The target is crossover junction endodeoxyribonuclease RusA.

Target sequence: MSDWLEIALPYPPSVNHYWRHTRNGRHYISEKGQAFREQVVEICKQFDPFKGAVQTVLQVYYPDKRRRDPDNLEKALWDALTIGGLIEEDHNQILVDKRMITAGFKKGGMIILKIRDYGNA

Starting minibinder sequence: NPYRLLPINLGGETIAMSPAIFLEYADDFIEEVKEIGEENLSPHEKEVYRDILKAYPKVEALQ

All structures and binding changes here are computational predictions, not measurements.

Problem 1. The starting binder is the first reference. Its loop residue L5 touches target I43, Q46 and F47, with a backbone hydrogen bond to Q46. Is predicted binding up, down or flat after L5K?

Solution. Down. The candidate has no reliable pose, but a charge probably suits the hydrophobic I43 and F47 poorly.

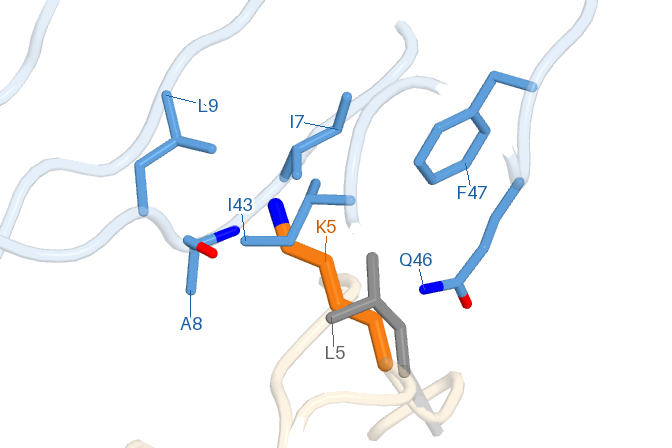
L5K overlaid on the reference pose near target I43, Q46 and F47, with the old side chain gray, the new orange and target residues blue. Only one of the repeated predictions is pictured each time, with dashes for its possible hydrogen bonds; the text goes by what most predictions agree on, which may be fewer bonds.

Problem 2. Binder strand residue A16 forms backbone hydrogen bonds with target E6 and A8 and touches F47. What does A16V do?

Solution. It reduces predicted binding. No dependable pose emerges, so the cause is uncertain; valine's branching near the backbone may crowd the paired strands.

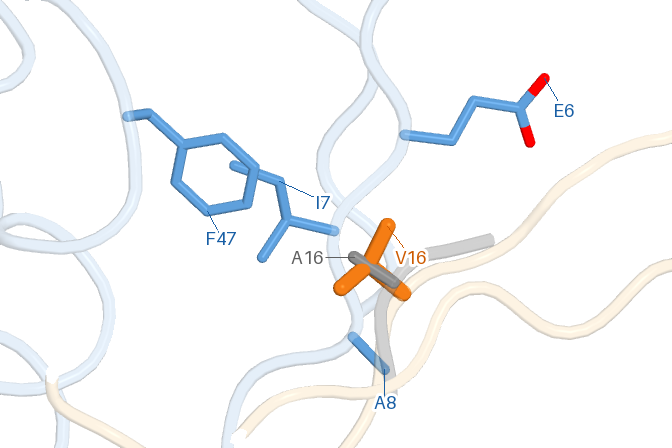
A16V overlaid on the reference pose near target E6, A8 and F47.

Problem 3. Binder R4 grazes target Q46, while its neighbour L5 meets I43, Q46 and F47. Is R4K+L5F predicted to bind more strongly?

Solution. No, more weakly, and its placement is uncertain. Phenylalanine may be too bulky, although the two mutations' effects cannot be separated.

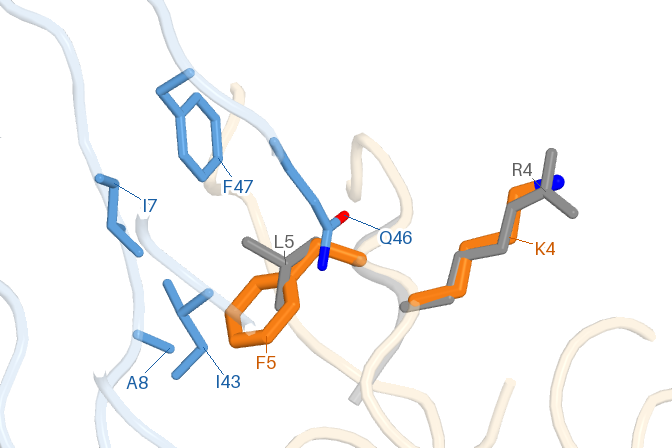
R4K+L5F near target I43, Q46 and F47.

Problem 4. Y25, in the binder's first helix, rests against target K106 and M110. Does Y25F hold on more tightly?

Solution. In the model, yes, and it becomes the reference. F25 keeps both contacts and adds target Y61. Losing the hydroxyl probably helps the ring settle among nonpolar groups.

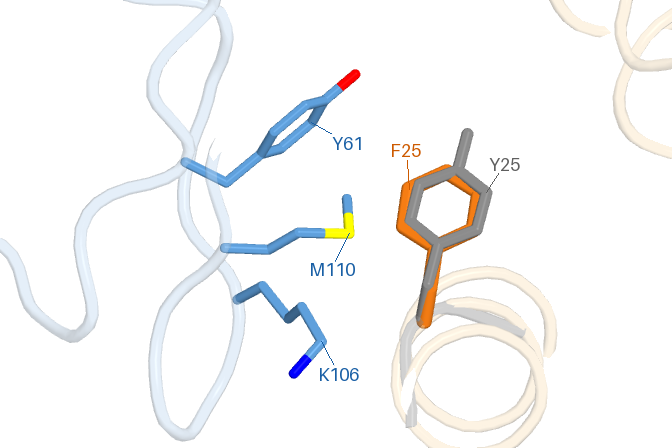
Y25F with target Y61, K106 and M110.

Problem 5. Binder Y3 touches target Q39 and E42 and hydrogen-bonds through its backbone to Q46. I36, in another binder loop, makes no lasting contact. Is Y3N+I36D favourable?

Solution. It is predicted to be neutral and is set aside. N3 loses Q39 but keeps the rest, and D36 stays unengaged. The ring at position 3 seems dispensable.

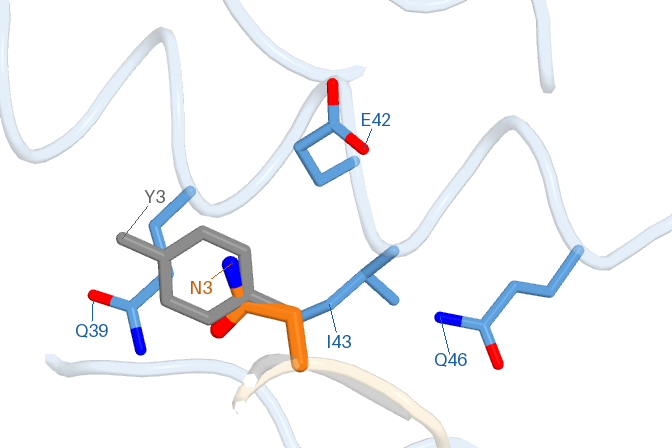
Y3N with target Q39, E42 and Q46.

Problem 6. Binder A16 pairs with target E6 and A8 and touches F47; binder helix residue F29 has no stable target partner. Would A16L+F29R be a step backward?

Solution. No, it is a predicted step forward, and both mutations carry over. L16 keeps alanine's contacts, R29 makes no steady ones, and binder L5 and I15 lose packing against target Q46 and I7, respectively. These contacts do not explain the gain.

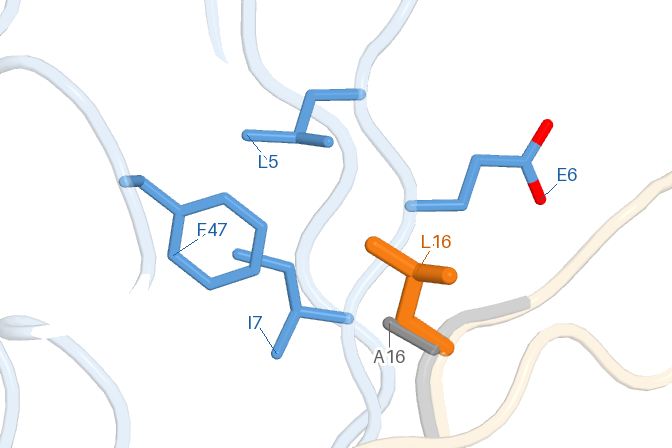
A16L with target E6, I7 and F47.

Problem 7. Binder strand residue M17 lies against target A8. Does M17E send predicted binding up, down or nowhere?

Solution. Sharply down, with no trustworthy pose. Burying a carboxylate against a small nonpolar side chain is probably costly.

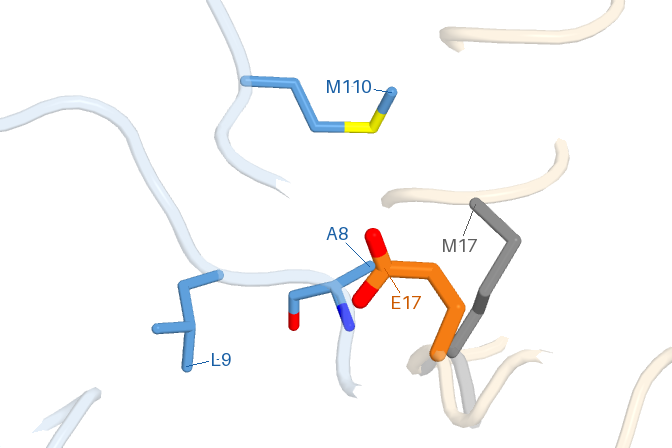
M17E overlaid on the reference pose near target A8, L9 and M110.

Problem 8. Binder L16 pairs with target E6 and A8 and touches F47. What follows from the reversion L16A?

Solution. Predicted binding is essentially unaltered, so L16 stays. A16 keeps those contacts, while binder I15 regains target I7 and binder I21 loses target L9. Because this candidate retains R29, the earlier gain probably owes more to F29R.

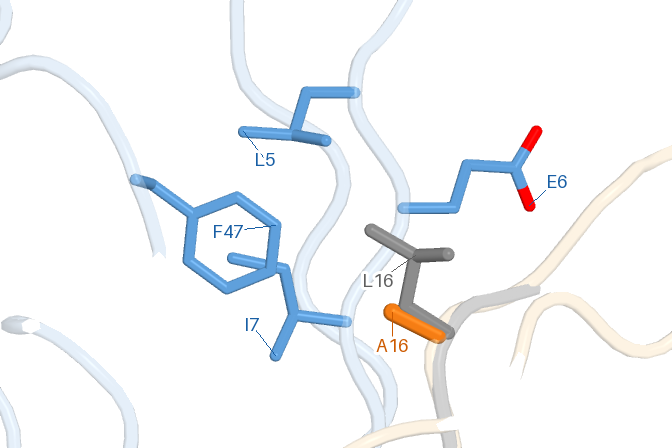
L16A with target E6, I7 and F47.

Problem 9. Binder helix residue E24 forms a salt bridge with target K106. Is E24D predicted to bind more strongly?

Solution. Yes, and it becomes the reference. D24 keeps the bridge, and binder L5 again packs against target Q46. The shorter acid may hold the lysine with less loss of flexibility.

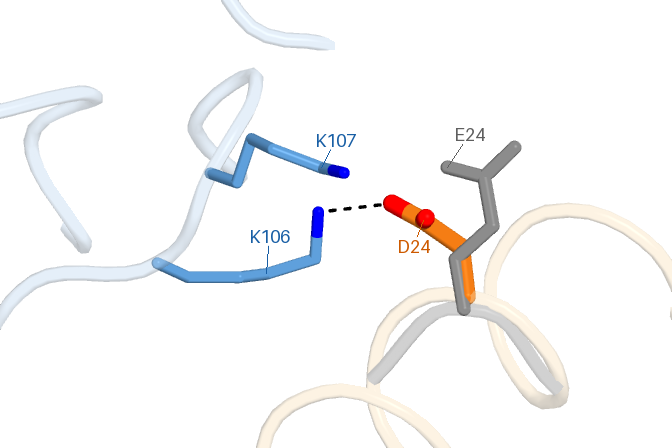
E24D with target K106 and K107.

Problem 10. Binder F25 nestles against target Y61, K106 and M110. Does F25L grip more tightly?

Solution. No, its modelled grip loosens greatly. L25 reaches only K106, and binder D28 stops packing against that lysine. Hydrophobicity alone seems insufficient without the ring's reach and broad face.

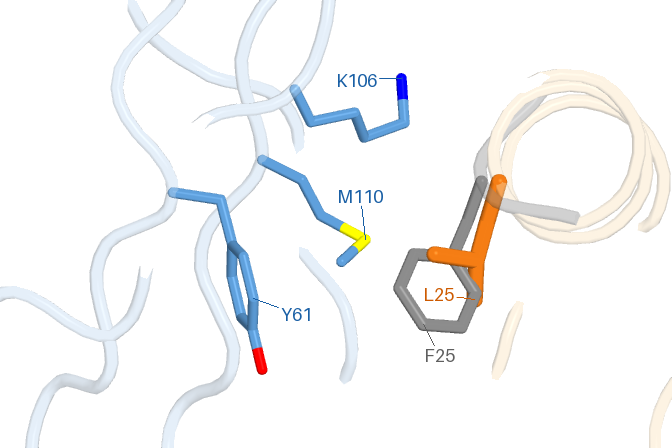
F25L with target Y61, K106 and M110.

Problem 11. Binder M17 contacts target A8. Could you say whether M17I is favourable?

Solution. It is predicted to be unfavourable. I17 still touches A8, but binder I21 loses that residue, and binder I15 loses target E6 and I112. A rigid, branched side chain may displace neighbours that flexible methionine accommodates.

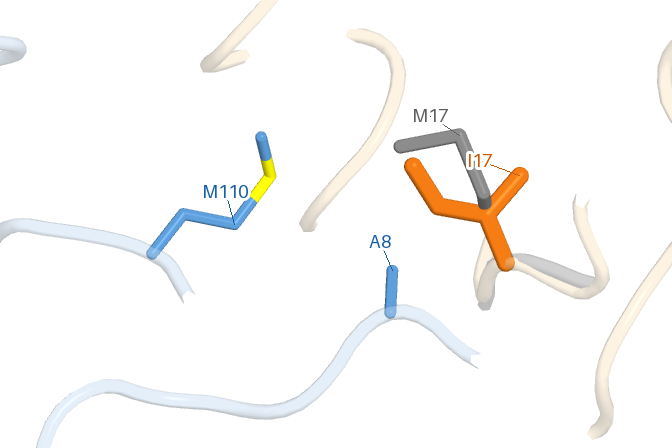
M17I with target A8 and M110.

Problem 12. Binder helix residue I21 sits against target A8, L9 and M110. Would I21M be a setback?

Solution. No, the prediction is closer to standing still, and I21 stays. M21 adds target P10 and binder M17 reaches M110, while binder L5 loses packing against target Q46. Either hydrophobic side chain apparently serves.

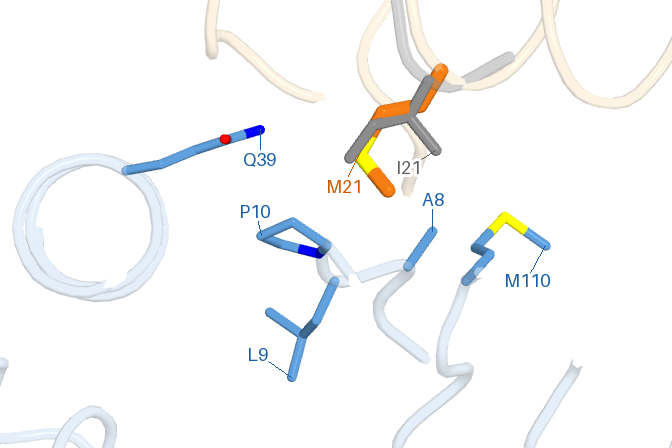
I21M with target A8, L9, P10 and M110.

Problem 13. Binder loop residue S18 has no consistent target contact. Is predicted binding up, down or flat after S18T?

Solution. Up, and T18 joins the reference. It touches target I43, plausibly through its added methyl group. Elsewhere, binder L5 gains target I7 and binder F25 loses target Y61.

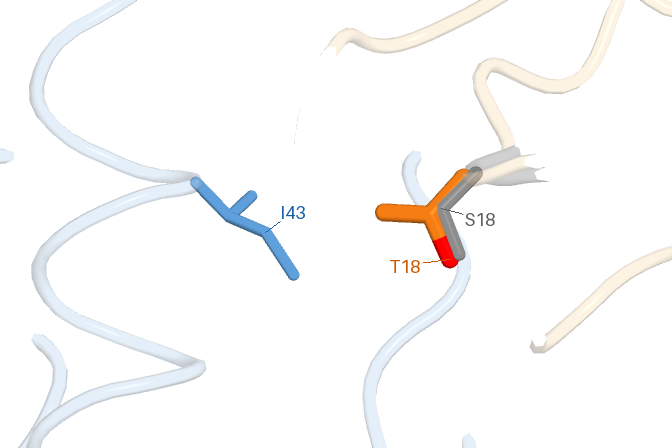
S18T with target I43.

Problem 14. Binder F25 now touches target K106 and M110. How would you summarise the effect of F25D?

Solution. Greatly reduced predicted binding, with no convincing pose. Aspartate could in principle attract K106, but it removes the ring and probably strands a charge beside M110.

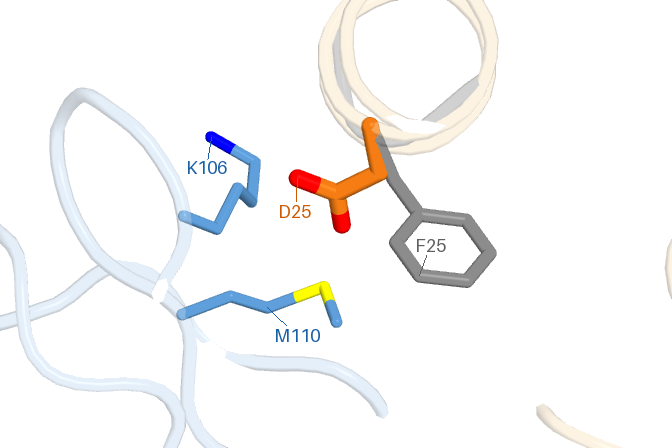
F25D overlaid on the reference pose near target K106 and M110.

Problem 15. Binder loop residue R4 only brushes target Q46. Does R4H hold the target more tightly?

Solution. No, its computed grip stays similar, so R4 remains. H4 is equally peripheral, which may explain the tolerance. Binder F25 regains target Y61 and binder D28 hydrogen-bonds to target K107's backbone, without evident benefit.

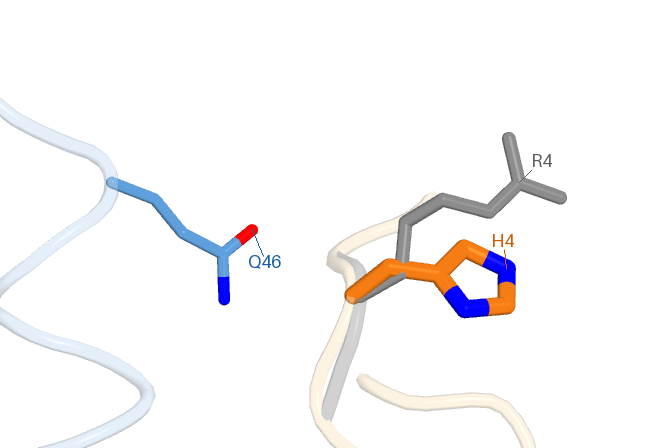
R4H with target Q46.

Problem 16. Binder L5 touches target I7, I43, Q46 and F47, and its backbone bonds to Q46. Is L5Y a favourable mutation?

Solution. No, it is predicted to be strongly unfavourable. Y5 keeps I43, F47 and the Q46 bond and adds a hydrogen bond to target A8's backbone, but stops packing against I7 and Q46. Binder Y3 loses target Q39 and E42, and binder T18 loses I43. The ring probably pushes these loops aside, outweighing gains that include a salt bridge from binder E13 to target K114.

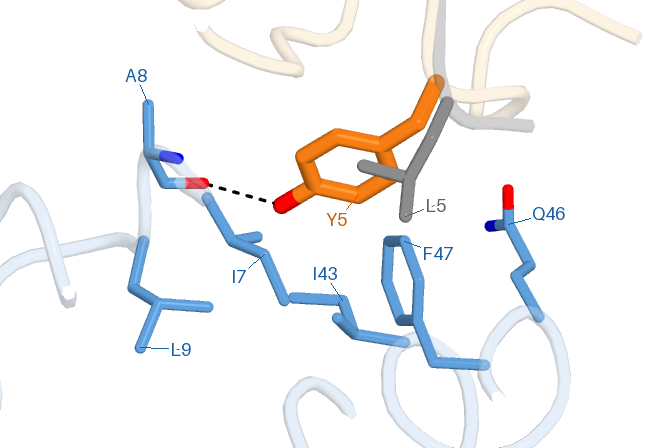
L5Y with target A8, I43, Q46 and F47.

Problem 17. Binder helix residue E32 makes no persistent target contact. Would E32Q be a step backward?

Solution. No, it is a predicted advance and is kept. Q32 grazes target F105, binder R29 and D28 hydrogen-bond to the backbones of target F105 and K107, respectively, and binder F25 regains target Y61. Removing the charge may free R29 to face the target.

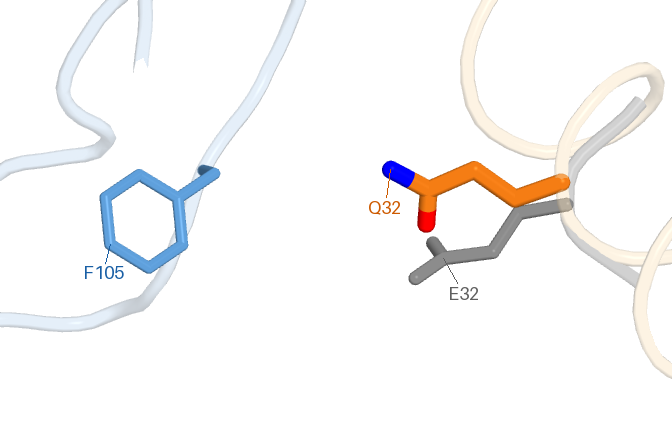
E32Q with target F105.

The best candidate overall carries A16L+S18T+E24D+Y25F+F29R+E32Q. It has a confidently modelled interface and is predicted to bind far better than the start.

Its sequence: NPYRLLPINLGGETILMTPAIFLDFADDRIEQVKEIGEENLSPHEKEVYRDILKAYPKVEALQ

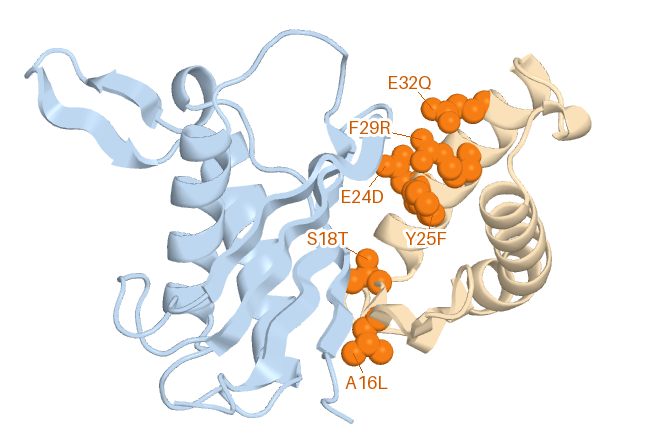
The final complex, with the target pale blue, the binder pale orange and side chains that differ from the start as orange spheres.

Against RusA, the predictions favour a binder strand that pairs with target E6 and A8 through position 16, where alanine or leucine serves. Around it they favour closely fitted nonpolar side chains: leucine at 5 against target I43 and F47, methionine at 17 against A8, isoleucine or methionine at 21 against A8, L9 and M110, and phenylalanine at 25 against Y61, K106 and M110.

At the edges, they favour binder threonine at 18 beside target I43, aspartate at 24 beside K106, and arginine at 29 with glutamine at 32 near F105. Binder positions 3 and 4 appear tolerant. The predictions argue against the charges tried at 5, 17 and 25, aromatic bulk at 5, branching near the backbone at 16 or 17, and losing the ring at 25.